# A nanobody against a monooxygenase from Sneathiella chungangensis

The starting design was a 112-residue nanobody that sat against a largely helical patch of a monooxygenase from Sneathiella chungangensis.

Target sequence: MQPTLALFSFPYAGPWRKEMTNSHIDLAQDIAKEEGILWKLWLENEEEQTAGGVYLFEDSQSADQYCDKHKQRMLAMGYRDIEIRTFSINVSLSRITNADPEMLKRITPVFA

Starting nanobody: EVQLVESGGGLVQAGGSLRLSCVASGITLGDDLLAWYRQPPGNERDWVATIFKRTTRYADSVKGRFTVSRDNAKNTLYLQMNSLEPEDTATYYCWDFNNKIWGQGTLVTVSS

Predicted complex (target, then binder):
Amino acid sequence: MQPTLALFSFPYAGPWRKEMTNSHIDLAQDIAKEEGILWKLWLENEEEQTAGGVYLFEDSQSADQYCDKHKQRMLAMGYRDIEIRTFSINVSLSRITNADPEMLKRITPVFA
Amino acid sequence: EVQLVESGGGLVQAGGSLRLSCVASGITLGDDLLAWYRQPPGNERDWVATIFKRTTRYADSVKGRFTVSRDNAKNTLYLQMNSLEPEDTATYYCWDFNNKIWGQGTLVTVSS
Repeated sequence: MQPTLALFSFPYAGPWRKEMTNSHIDLAQDIAKEEGILWKLWLENEEEQTAGGVYLFEDSQSADQYCDKHKQRMLAMGYRDIEIRTFSINVSLSRITNADPEMLKRITPVFA
Repeated sequence: EVQLVESGGGLVQAGGSLRLSCVASGITLGDDLLAWYRQPPGNERDWVATIFKRTTRYADSVKGRFTVSRDNAKNTLYLQMNSLEPEDTATYYCWDFNNKIWGQGTLVTVSS
């Protein structure tokens, strides 16, 4: 099993912070139900007029399936110029730099 | 038979209003991601507005003038168009993202 990370980036004129949260709650709840997504970080950069997301998936198959679906959903919500890049995670190096192994696969207690 | 049927188009003077309807049969719209698109004569289909659960989004060109809404009891998607301009002239289509179905379109002509 090779956890896979996807980066989404796209132009975004707002709203930001609290108002961004309020306007995306329904989408966030739907994303939370998606099988294969371990977590998502919602990203905002008002200075650059850019928003995005960092998604951690169980594997590359889950990432590929969701990224195709979500891009089309974002287009249907009026987003444009959506950039998507996917990466396999080097787990060994990530552990050395203190990435929690449980966060890289599934939410499971870590025992030392 | 699964289909979406738009209605409510027609000829209207600039500054006027129209309300478009999109009635679904053979499927239930429910919480689906539903959108309005428009295709001006000789041009590509452009995104206009989207409703997903309680979240709505609008193209900049129609924001403040158009309102998308849904009545699940009537299985119908609406687009209220106010302060119409000649640039709003297009064939308007409804789209159900979840079922991947387009309506056949309704023509709106805005005269000066």

Residues are numbered sequentially along each chain, without an antibody numbering scheme. Every structure and binding effect here is a computed estimate that experiments would have to confirm.

On one side, the nanobody's CDR2 lay along the target helix carrying D26 and D30. On the other, L33 of CDR1 and F97 of CDR3 rested on the helix carrying R73. The nanobody's W47, T50 and R57 hydrogen-bonded to the target backbone at that helix's end, A76 and M77. Each trial made one swap in the current lead, initially this design, and only improvements were carried forward.

## Around the target's A76 and M77

The first trial, R57K in CDR2, was predicted to diminish binding. Arginine had lain against the target's M77 and Y79 and hydrogen-bonded to the M77 backbone. Lysine still touched M77 but bonded to H24 and Y79 instead. Since the charge was unchanged, the reach and bonding geometry of arginine probably mattered.

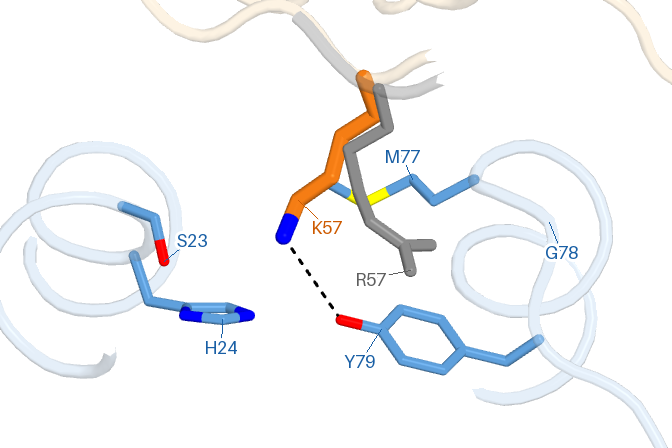
R57K is shown with the old side chain in gray, the new one in orange, and target residues, including H24, M77 and Y79, in blue. Throughout, dashed lines are the polar contacts of just the one model drawn; the discussion ignores those that don't recur across predictions.

T50I, also in CDR2, was predicted to destabilize the complex severely. Threonine had touched the target's A76 and M77 and hydrogen-bonded to the A76 backbone. Isoleucine is larger and lacks a hydroxyl, which may be why no reliable binding pose emerged.

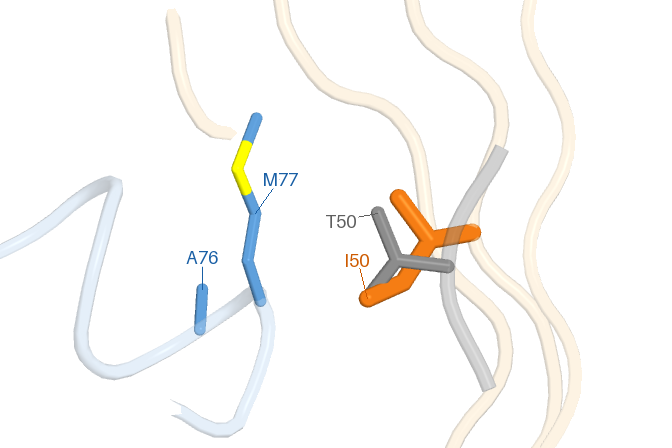
T50I is shown beside the target's A76 and M77.

With L33D in CDR1, predicted binding fell sharply. Leucine had nestled against the target's R73, A76 and M77, whereas the aspartate variant could not be placed with any certainty. Although R73 is positive, this spot apparently needed nonpolar surface more than an opposite charge.

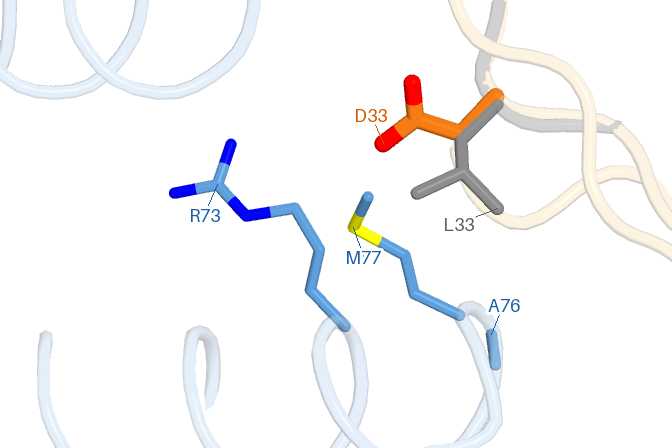
L33D is overlaid on the earlier design's pose, near the target's R73, A76 and M77.

## CDR2 along the D26 helix and toward Y79

Next came T55R, which was predicted to diminish binding greatly. The nanobody's threonine had hydrogen-bonded to the target's D26. Arginine can pair with aspartate in principle, but this variant found no dependable pose, perhaps because the long side chain could not replace such a close-range bond.

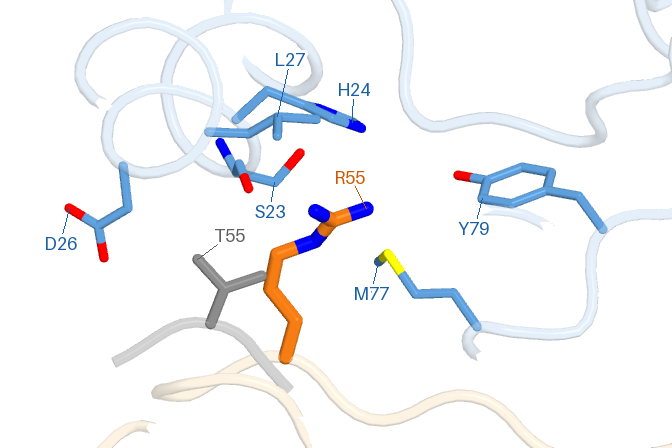
T55R is shown among target residues including S23, H24, D26 and L27.

A large predicted destabilization followed F52Q. The nanobody's phenylalanine had rested against the target's D26 and D30, and with glutamine the pose became uncertain. Despite those acidic neighbors, the position seemed to call for a nonpolar side chain.

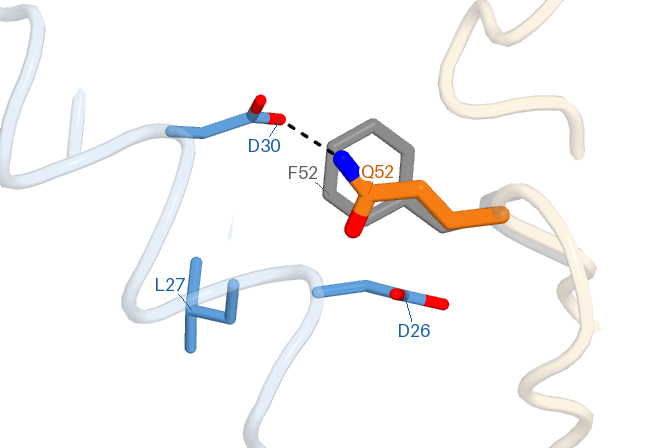
F52Q is shown with the target's D26, L27 and D30.

F52L was predicted to boost binding. Leucine kept the contacts with the target's D26 and D30 and added L27, suggesting a better fit against the helix. Nearby, the nanobody's K53 gained a hydrogen bond to Q29, T55 settled against D26, and W47 against A76, although L33, T50 and R57 each lost some packing. This variant became the current lead.

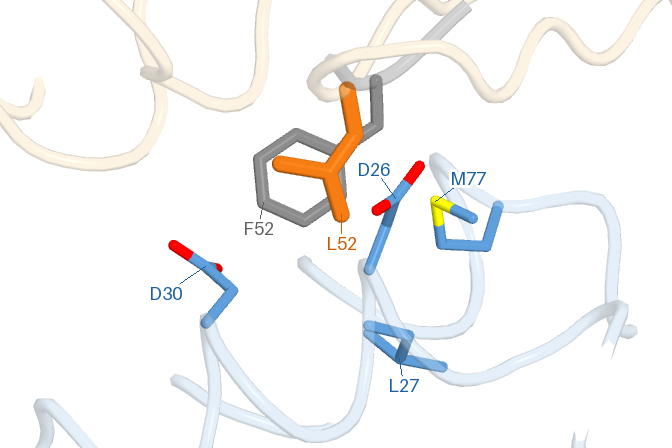
F52L is shown with the target's D26, L27, D30 and M77.

On that new background, R57F was predicted to weaken binding. Arginine had been hydrogen-bonding to both the target's M77 backbone and Y79. Phenylalanine preserved the packing on M77 but could make neither bond, a likely source of the loss.

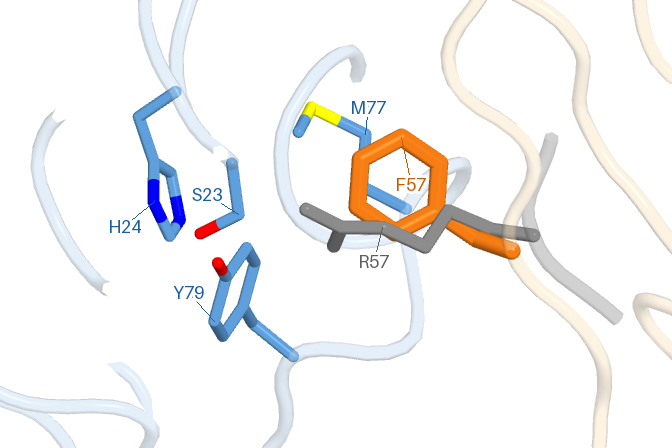
R57F is shown near the target's H24, M77 and Y79.

The swap L52A was predicted to destabilize the complex substantially, leaving no credible pose. Alanine is nonpolar, but it was presumably too short to cover the target's D26, L27 and D30 as leucine had.

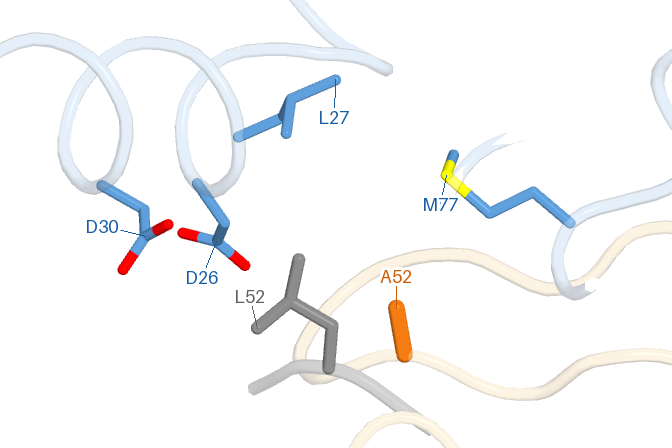
L52A is shown facing the target's D26, L27 and D30.

For R57I, the prediction was a steep drop in binding, with no trustworthy placement on the target. Like phenylalanine, isoleucine could not supply arginine's bonds to M77 and Y79. Its shorter, branched shape may have compromised the packing on M77 as well.

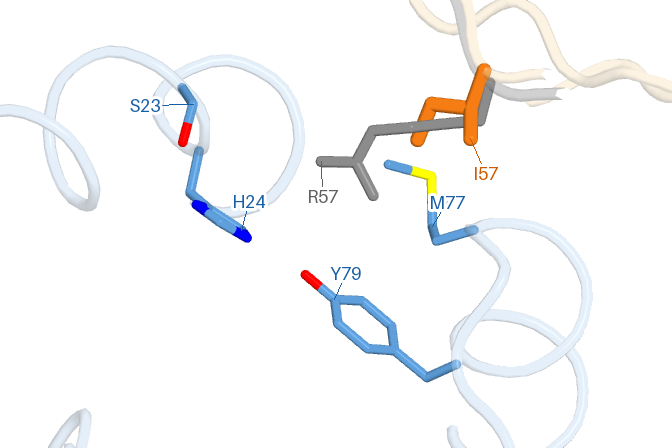
R57I is shown near the target's H24, M77 and Y79.

R54K left predicted binding essentially unchanged. In the current lead, the nanobody's R54 engaged the target's D26 through a backbone hydrogen bond and a salt bridge. Lysine retained only the backbone bond, so the salt bridge seemed dispensable. The lead kept its arginine.

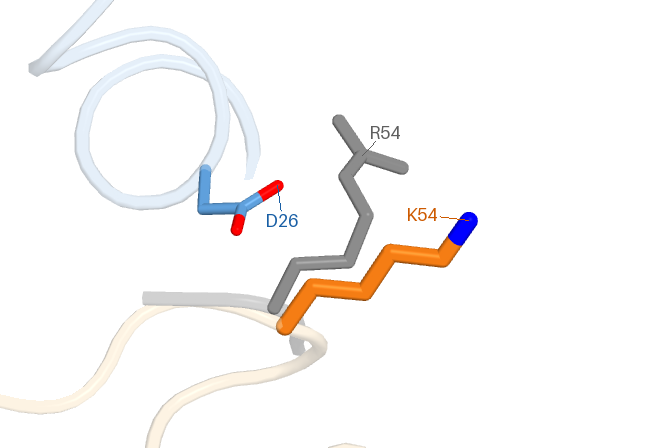
R54K is shown beside the target's D26.

R54H was predicted neither to stabilize nor to destabilize the complex appreciably. Again the salt bridge disappeared while the backbone bond to the target's D26 survived, and elsewhere the nanobody's W95 lost touch with A76. This position apparently contributed mainly through its backbone, and the swap was not kept.

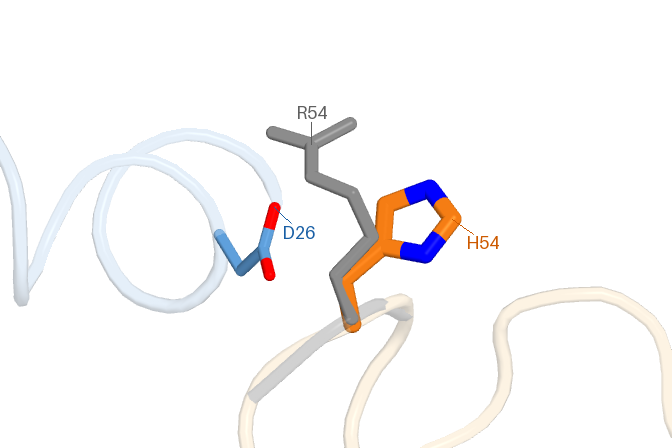
R54H is shown beside the target's D26.

L52E was predicted to diminish binding drastically, and no convincing pose remained. It replaced leucine's nonpolar contact with the target's D26, L27 and D30 by a negative charge, which the two aspartates would be expected to repel.

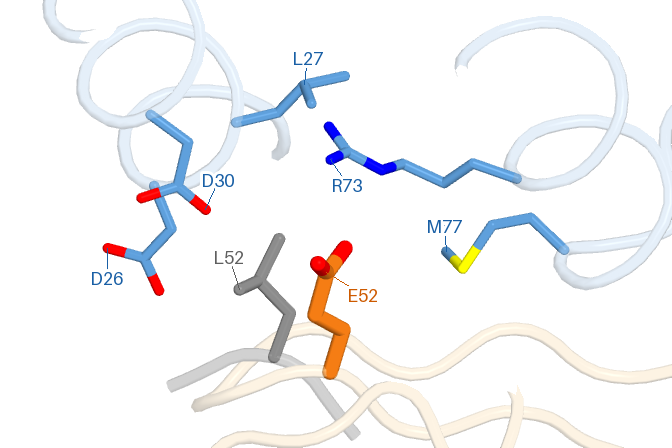
L52E is shown among target residues including D26, L27 and D30.

The swap L52I was predicted to destabilize the complex heavily, also without a reliable pose. Isoleucine matches leucine in size and nonpolar character but branches closer to the backbone. Fitting against the target's D26, L27 and D30 therefore seemed to depend on shape too, since both leucine and phenylalanine branch farther out.

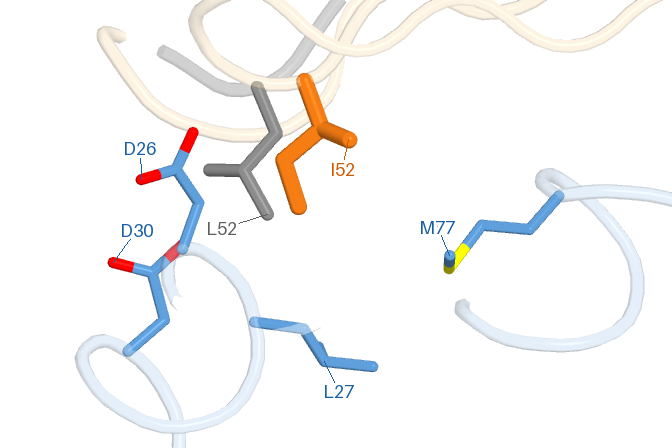
L52I is shown with the target's D26, L27, D30 and M77.

## The R73 helix and the D26 contact

In CDR3, F97G made little difference to predicted binding. Phenylalanine had leaned on the target's K69 and R73, which glycine scarcely reached. The nanobody's W95 moved against R73, however, and N98 formed hydrogen bonds with K69 and R73. These may have offset the missing ring and the loss of R57's bond to Y79. The current lead retained F97.

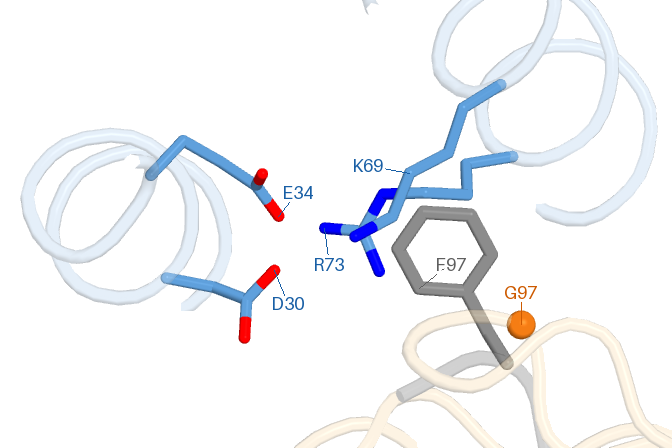
F97G is shown near target residues including K69 and R73.

L33G, in CDR1, was predicted to diminish binding severely. Glycine removed the side chain that had lain against the target's R73 and M77, and the variant had no well-defined pose. Together with the aspartate result, this suggested a need for nonpolar bulk here.

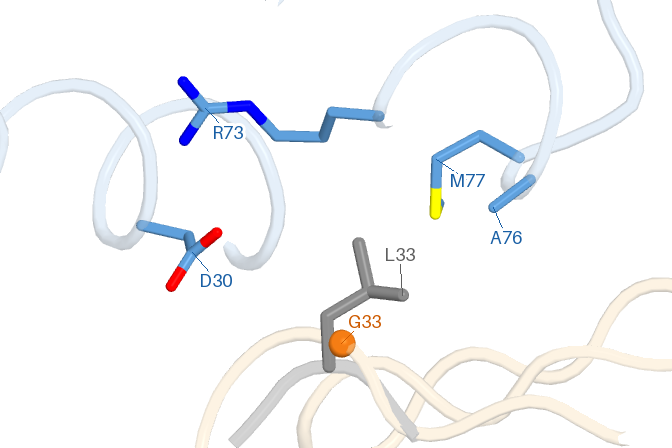
L33G is overlaid on the earlier design's pose, near the target's D30, R73, A76 and M77.

Back in CDR2, T55P brought a major predicted destabilization, and the pose could no longer be trusted. Threonine had pressed against the target's D26, hydrogen-bonding through both side chain and backbone. Proline has neither a hydroxyl nor a backbone NH, and it may also have distorted the loop.

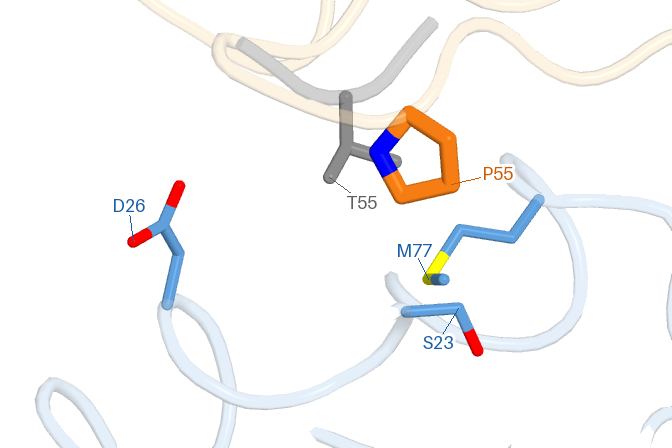
T55P is shown with the target's S23, D26 and M77.

K100Q, in CDR3, was predicted to stabilize the complex. Lysine had only grazed the target's K69, and glutamine merely brushed K69 and Q72, so direct contacts did not explain the gain. Removing a positive charge near the target's K69 may have eased repulsion. The swap was carried forward.

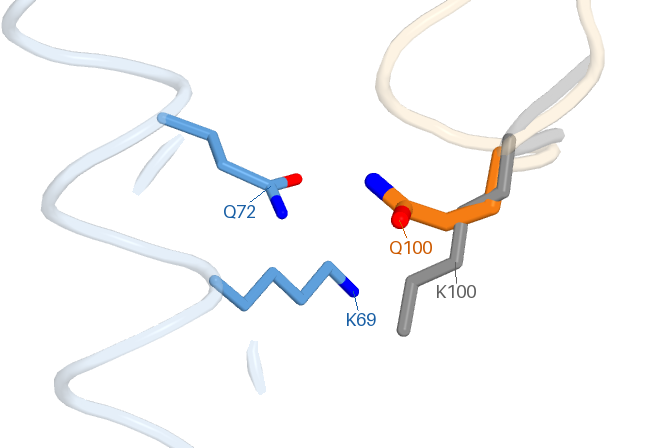
K100Q is shown near the target's K69 and Q72.

## The whole interface

The best design combined F52L and K100Q. It was predicted to bind far better than the starting nanobody, although its modelled interface was only moderately certain.

Final nanobody: EVQLVESGGGLVQAGGSLRLSCVASGITLGDDLLAWYRQPPGNERDWVATILKRTTRYADSVKGRFTVSRDNAKNTLYLQMNSLEPEDTATYYCWDFNNQIWGQGTLVTVSS

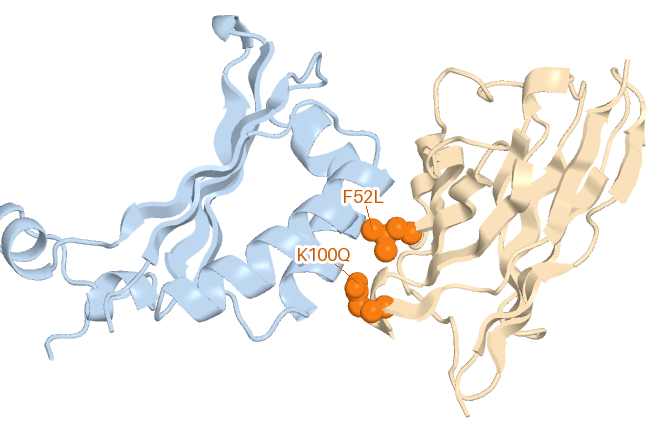
The final complex is shown with the target in pale blue, the nanobody in pale orange, and the side chains changed by F52L and K100Q as orange spheres.

The predictions favor a binder that holds both the target's D26 helix and the helix ending at A76 and M77. Against D26, L27 and D30, they favor leucine at nanobody position 52. Phenylalanine served less well, and the small, polar, acidic and beta-branched replacements all fared far worse. Beside it, they favor threonine at 55, bonded to D26, over arginine or proline.

Around the target's M77, the predictions favor nonpolar bulk such as leucine at nanobody position 33, a small hydroxyl-bearing threonine at 50, and arginine at 57 to reach the M77 backbone and Y79. W47 also contacted this region but was never varied. Positions 54 and 97 tolerated the swaps tried, while at 100 neutral glutamine was preferred to lysine. Above all, the predictions argue against trading a close-fitting side chain for a charged one simply because an opposite charge lies nearby.